An arginine on a helix of the damage-inducible protein CinA, from Alphaproteobacteria, stands beside an exposed strand, and together they form much of the site for an 86-residue minibinder. Every structure and every effect on binding described here is computed, not measured.

Target sequence: MKQLTQSAINLIEICKQKNLKIGTAESCTGGLISSIITSISGSSEVFELGYVTYSNQSKIDLLKVNYRDIQDYGAVSRVVCSQMSSNIISLHPNINLSIAVSGIAGPKSDDTKKEVGLVYVSVSLNKKTLCKEYKFGEIGRDNVRLNTSIEAFEISYELASQL

Starting binder: GKIYYLDPIFKDGIMYMSIFDENGKELSYWVVDLSEVPEAKKLEGQKIKLRVSEKTFEEVVRLLKKGDVESMEKLLKLIRKEKISQ

Predicted structure:
């Protein structure tokens, strides 16, 4: 919890320094990323909006994720997750940094080919997107969601720091 | 040095590139609009193998993170200098 909060504080501070606005697209984290951001004083200066696109259809309808890519790669994939973050940027011109997560928190996987703890974290900053794959294993639903959120903040900070 | 593989694919000026370690584990996946960097298309269809120090690989990643035209031009020069035969 302290690492989670500190990572979010670091992200908020660098976004303030760089005049960046944050948007989120959460699936497996269910709103945890945006909840942590908004729990920190001053977050309203940098946080614009968050989506919780828990179903495949909501990813298509709200984030304009390509249906064929969900069919071919699944929602828990680098192709779909990177669209989730990059499409926030194109849908919302006032957002410069977007964070998307998609994964299998458990306790069971609803995909016969993908294991519990498989998570993709994608961060888009302007015209570039970095997506990373994590295999946390069967560490418990809450821990998968927690670790996903920490990684999302860390990747976001890494990209913002290079501006 | 360590071995890294880069696998860029280009579509409509956008580069889609995975970076792998020597064991084939994906380290990162990048989607970067390189429409203003026409030399980047010279990488299309090439599976790139690098043998570099960790410090040099960190520079590759730093240039990707920065992502502007000048950084991408520097990245292309670095890749040309450091790439080895497959």
């Amino acid at each position: 919890m302290k690492q989670l909060t500190q990572s979010a504080i670091n992200l908020i501070e660098i976004c303030k320094q760089k005049n960046l606005k944050i948007g989120t697209a959460e699936s497996c984290t269910g709103g945890l990323i945006s909840s942590i951001i908004t729990s920190i004083s001053g977050s309203s200066e940098v946080f614009e909006l968050g989506y919780v696109t828990y179903s495949n259809q909501s990813k298509i309808d709200l984030l304009k994720v390509n249906y064929r890519d969900i069919q071919d790669y699944g929602a828990v994939s680098r192709v779909v997750c990177s669209q989730m973050s990059s499409n926030i940027i194109s849908l919302h011109p006032n957002i410069n940094l977007s964070i998307a997560v998609s994964g299998i928190a458990g306790p069971k996987s609803d995909d016969t080919k993908k294991e519990v703890g498989l998570v993709y974290v994608s961060v888009s900053l302007n015209k570039k997107t970095l997506c990373k794959e994590y295999k946390f294993g069967e560490i418990g639903r809450d821990n998968v969601r927690l670790n996903t959120s920490i990684e999302a903040f860390e990747i976001s900070y890494e990209l913002a720091s290079q501006l | 040095g360590k071995i890294y593989y880069l696998d860029p694919i280009f579509k409509d000026g956008i580069m889609y590139m995975s970076i792998f370690d020597e064991n084939g584990k994906e380290l990162s996946y990048w989607v970067v609009d390189l429409s203003e960097v026409p030399e980047a298309k010279k990488l299309e269809g090439q599976k790139i193998k690098l043998r570099v120090s960790e410090k040099t690989f960190e520079e590759v990643v730093r240039l990707l993170k920065k992502g502007d035209v000048e950084s991408m031009e520097k990245l292309l020069k670095l890749i040309r200098k450091e790439k080895i035969s497959q």

The binder's fourth strand pairs with the target's, with Tyr29, Val31 and Asp33 making backbone hydrogen bonds to target Cys131, Thr129 and Lys127. Binder Glu26 meets the arginine, Arg78, while the binder's second helix reaches target Lys128 and the helix bearing Glu158, Leu159 and Gln162. Each variant swaps binder residues in the parent sequence, the best design so far.

The first swap, D7K, reverses the charge of a loop residue with no steady target contact. The variant scores far below the parent sequence, and no reliable bound arrangement emerges. Interface contacts do not explain this.

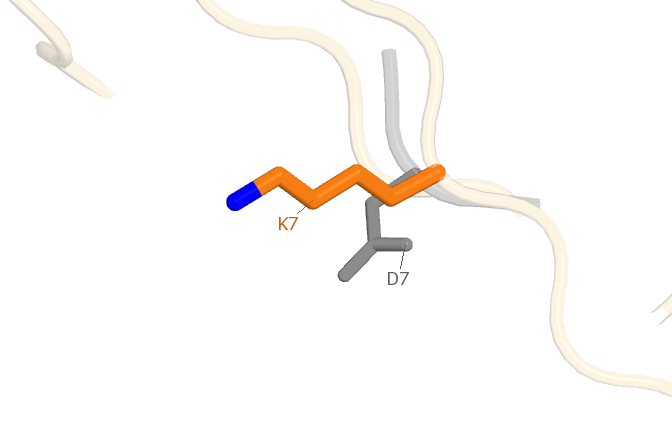
D7K, with no target residue near enough to draw; close-ups show old side chains in gray, new ones in orange and target residues in blue. The close-ups each come from a single predicted structure, whose polar contacts are dashed; only those that persist from model to model count as bonds in the text.

V31Y and L64D come together. Val31 bonds to the backbone of target Thr129, and Leu64, in the second helix, grazes target Lys128. The pair is expected to hurt greatly, and the complex cannot be modelled with confidence. A bulky ring may crowd the paired strands, or the aspartate may unsettle the helix.

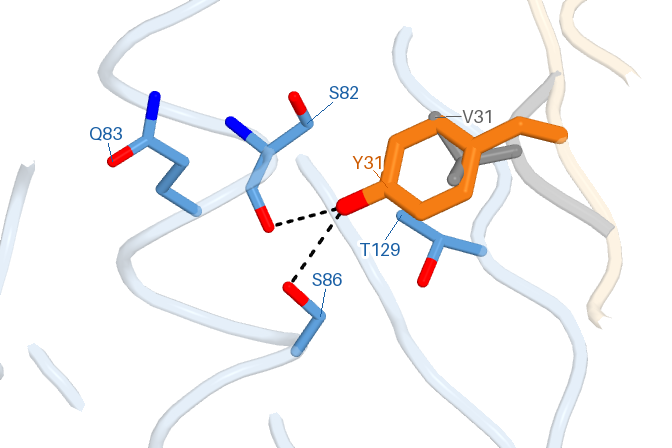
V31Y with target Ser82, Gln83, Ser86 and Thr129.

In K65L with E82L, the outgoing Lys65 makes a backbone hydrogen bond to target Lys128, rests against Glu158, Leu159 and Gln162, and forms a salt bridge with Glu158. Binder Glu82, in the third helix, has no lasting target contact. This variant outperforms in silico and becomes the parent sequence. Leu65 keeps the bond and packing without the salt bridge, Leu82 stays clear of the target, and binder Trp30 loses touch with target Leu159. These contacts offer no obvious reason for the gain.

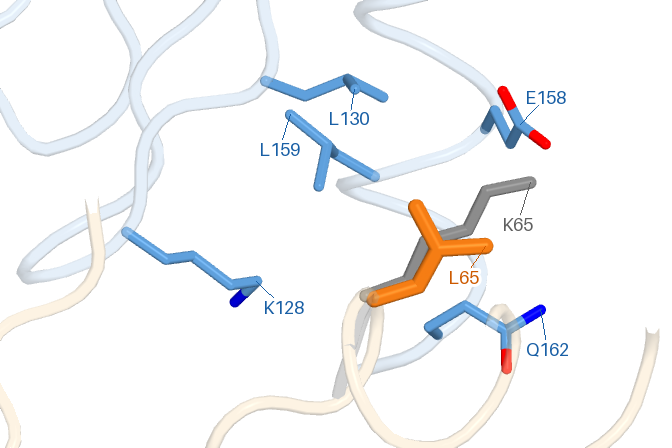
K65L with target Lys128, Leu130, Glu158, Leu159 and Gln162.

V31R alone replaces the valine paired with target Thr129. It is predicted to weaken binding sharply. Arg31 retains the backbone bond and even reaches target Ser86, but a long, charged side chain probably suits this spot less well than compact, strand-favoring valine.

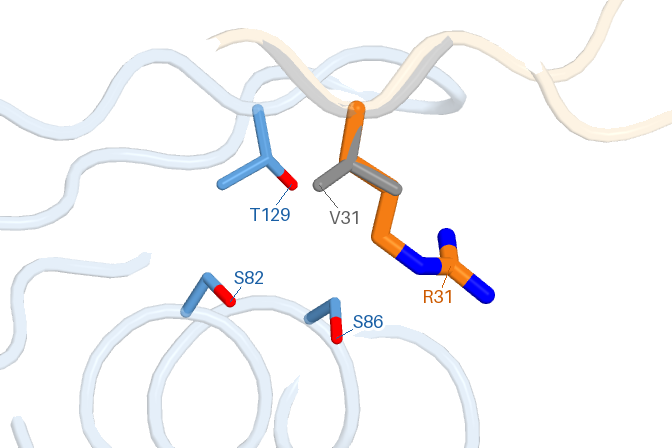
V31R with target Ser82, Ser86 and Thr129.

E26Q and D33A remove two acids. Glu26, in a loop, lies against target Arg78 and forms a salt bridge with it, though close to the like charge of Glu133; Asp33 bonds to and rests on target Lys127. The result is a much poorer predicted binder with no dependable placement. Both acids face basic residues, so either loss could be responsible.

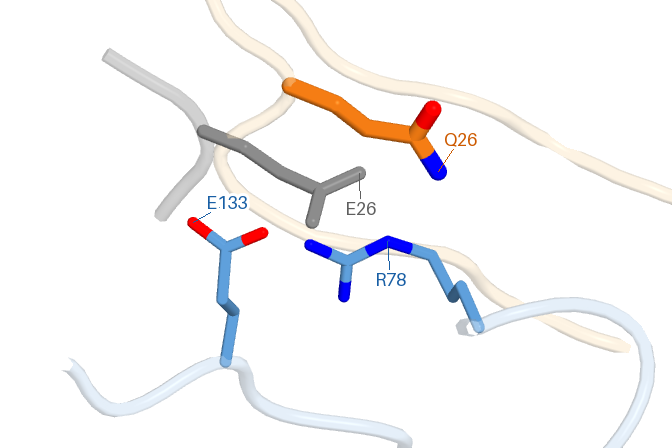
E26Q with target Arg78 and Glu133.

Y29E exchanges a tyrosine that lies against target Arg78, Ser82 and Cys131 and bonds to the Cys131 backbone. The variant underperforms badly in silico. Glu29 keeps that bond and still touches Arg78, but gives up the other packing. New contacts from binder Trp30 to target Leu159 and binder Leu64 to target Lys128 do not compensate, suggesting that the ring's broad surface matters.

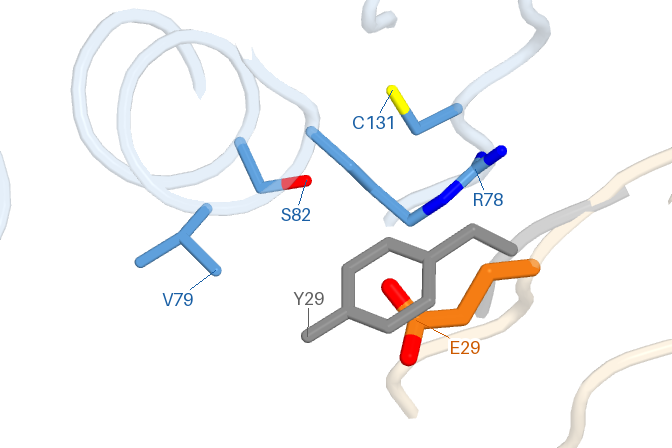
Y29E with target Arg78, Val79, Ser82 and Cys131.

L27Y and K66E alter a strand leucine that brushes target Lys132 and a helix lysine with a backbone hydrogen bond to target Lys128. Together they score well below the parent sequence. Tyr27 is as peripheral as the leucine, while Glu66 loses the bond. Binder Leu65 leaves target Glu158 for closer packing on Lys128, and binder Ser28 and Trp30 gain contacts. The helix may sit less well, though neither swap is isolated.

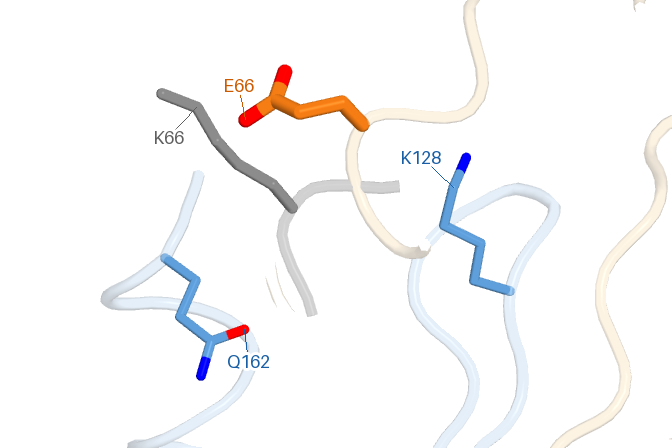
K66E with target Lys128 and Gln162.

E26Y, on its own, replaces the salt-bridge partner of target Arg78 with an aromatic residue. A large loss of binding is predicted. Tyr26 makes no steady target contact, so the attraction to Arg78 appears to outweigh any repulsion from Glu133.

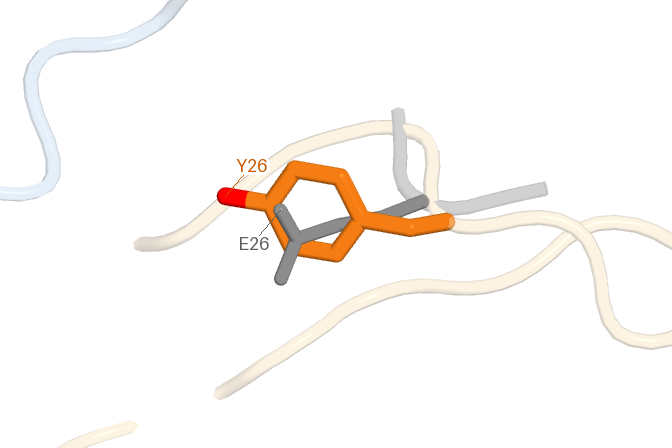
E26Y, with the old binder laid onto the new pose and no target residue near enough to draw.

S28R is paired with K66A. Ser28 lightly touches target Leu130 and Cys131, and Lys66 bonds to target Lys128. These swaps are expected to hurt severely. The binder shifts: Arg28 lies on Leu130 but near the positive Lys132, Ala66 is out of contact, and binder Leu65 loses its hold on target Lys128, Glu158 and Leu159. Repulsion and the loss of Lys66 are both plausible causes.

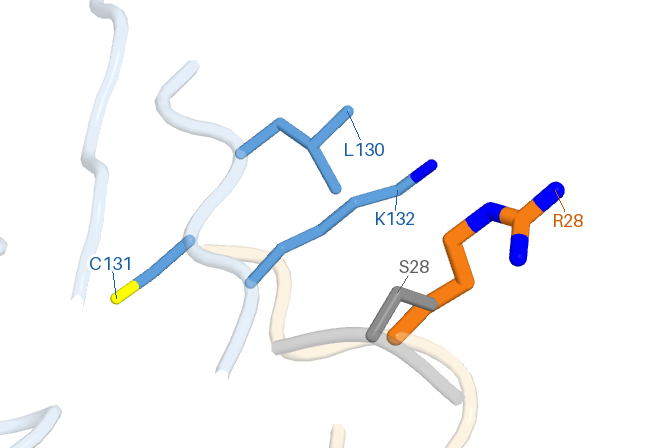
S28R with target Leu130, Cys131 and Lys132.

L65K restores lysine where leucine bonds to target Lys128 and packs against Glu158, Leu159 and Gln162. The swap is predicted to strengthen binding and is carried forward. The Glu158 salt bridge returns, plausibly explaining the gain. Binder Trp30 takes over the contact with Leu159, and binder Leu64 adds a backbone bond to Lys128. Only E82L now separates this design from the start, so that swap apparently drove the earlier improvement.

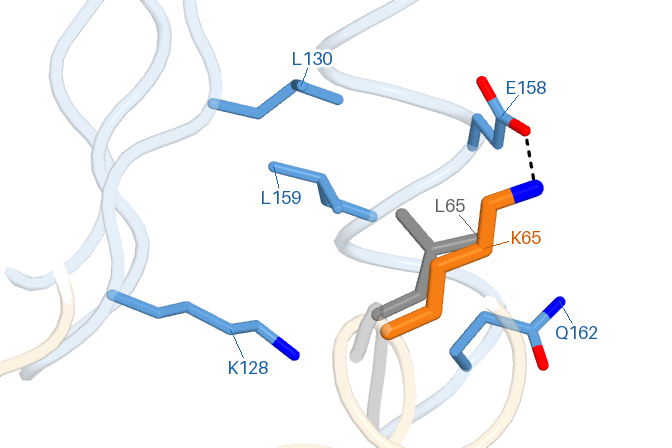
L65K with target Lys128, Leu130, Glu158, Leu159 and Gln162.

S18A and Y29W both change neighbors of target Arg78: Ser18, on the third strand, hydrogen-bonds to it, and Tyr29 packs against it, Ser82 and Cys131. The variant falls far below the parent sequence in silico, with its position on the target uncertain. Alanine lacks the bonding hydroxyl, and tryptophan may be too large for the tyrosine's place.

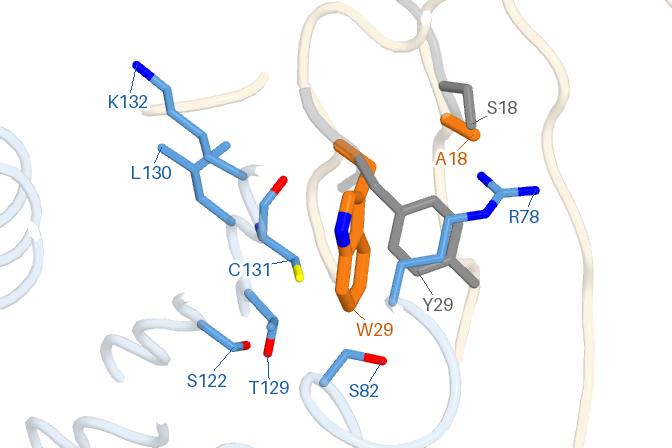
Y29W and S18A laid onto the earlier design's pose, with target residues including Arg78, Ser82 and Cys131.

D33E and S35Q lengthen two residues beside target Lys127, which Asp33 bonds to and the loop residue Ser35 only skims. Predicted binding is much weaker, and no trustworthy complex results. Keeping the negative charge is not enough here; side-chain length may matter at either position.

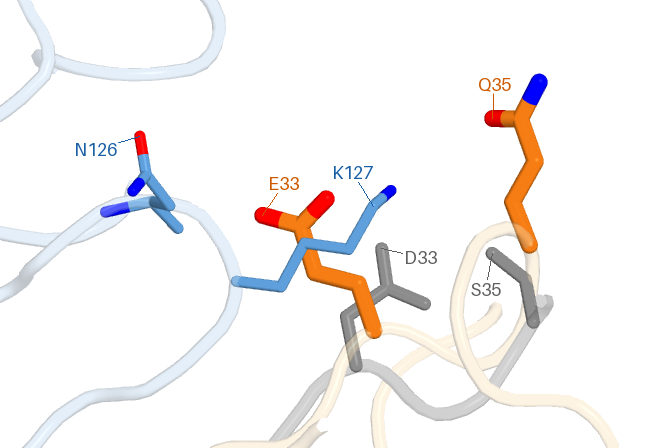
D33E and S35Q laid onto the earlier design's pose, with target Asn126 and Lys127.

E26V and S35A replace the acid facing target Arg78 and the serine at the fringe of target Lys127. This is a far poorer predicted binder, without a convincing placement. Valine, like glutamine and tyrosine, cannot form the salt bridge, although S35A may contribute.

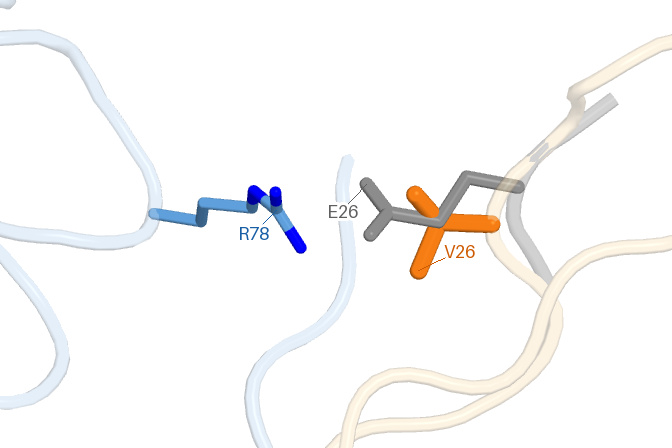
E26V laid onto the earlier design's pose, with target Arg78.

V31W puts tryptophan in place of the valine opposite target Thr129. It underperforms heavily in silico, leaving the bound arrangement unresolved. Tyrosine, arginine and tryptophan are all much larger than valine, which points to limited room.

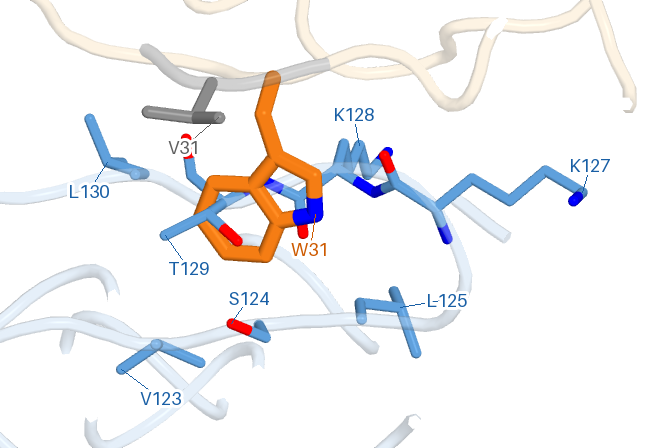
V31W laid onto the earlier design's pose, with target residues including Val123, Ser124, Lys128 and Thr129.

D33N turns the aspartate that bonds to and lies against target Lys127 into its amide. The variant scores far below the parent sequence and yields no credible complex. Since the shape hardly changes, the charge probably matters; the glutamate variant hints that short reach does too.

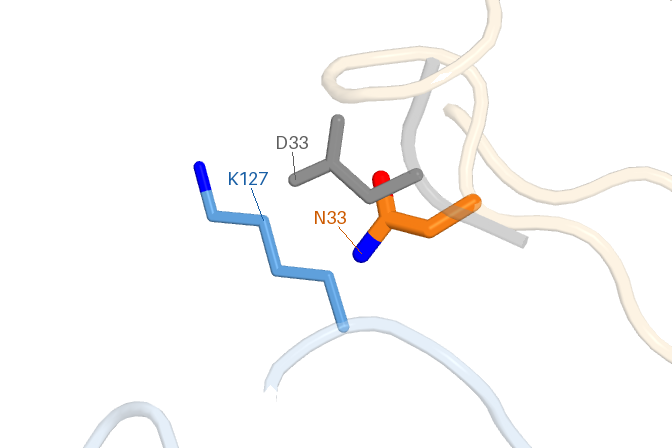
D33N with target Lys127.

E58K and K65L both lie in the second helix. Glu58 has no steady target contact, whereas Lys65 bonds to target Lys128, touches Gln162 and forms the Glu158 salt bridge. The combination is expected to help and is kept. Leu65 retains the bond and packing but not the bridge, and Lys58 stays off the target. Because leucine scored below lysine when that was the only difference, E58K is the likely source of the gain, for reasons the contacts do not reveal.

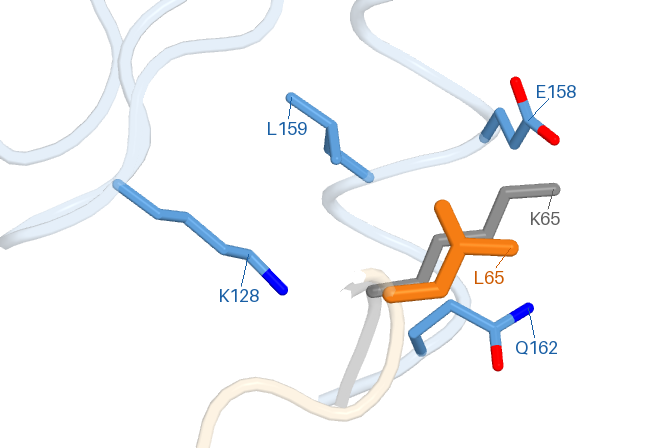
K65L with target Lys128, Glu158, Leu159 and Gln162.

This variant, carrying E58K, K65L and E82L, is the best overall. It scores far above the starting binder, and its confidently modelled interface includes a salt bridge from binder Asp33 to target Lys127.

Final binder: GKIYYLDPIFKDGIMYMSIFDENGKELSYWVVDLSEVPEAKKLEGQKIKLRVSEKTFKEVVRLLLKGDVESMEKLLKLIRKLKISQ

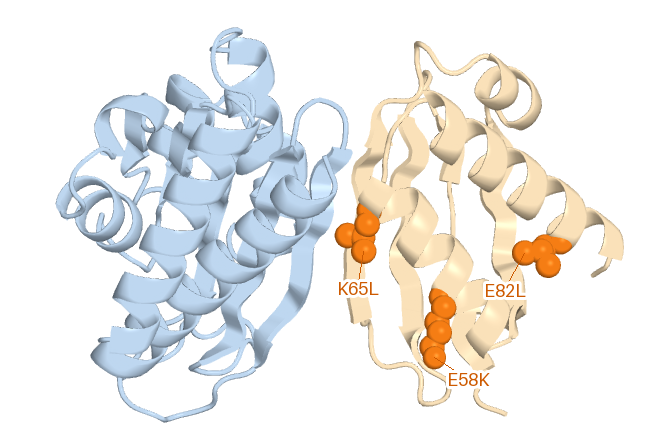
The final complex, with the target pale blue, the binder pale orange and side chains that differ from the start as orange spheres.

The predictions favor a binder that pairs a strand with target Lys127, Thr129 and Cys131 and flanks it with acids: Glu26 for target Arg78 and the short Asp33 for target Lys127. Between them, they favor tyrosine at binder position 29 and compact valine at 31. Binder Trp30 and Val32, never varied, cover target Leu130, Leu159 and Lys128. Position 65 accepts lysine or leucine against target Glu158 and Gln162, with lysine ahead in the direct comparison.

Away from the interface, the predictions favor binder Leu82 and Lys58 and disfavor lysine at position 7. They argue against neutralizing either flanking acid, enlarging Val31 or replacing Tyr29 with an acid. More tentatively, since the evidence comes from paired swaps, they favor keeping binder Ser18 and Lys66 and avoiding positive charge beside target Lys132.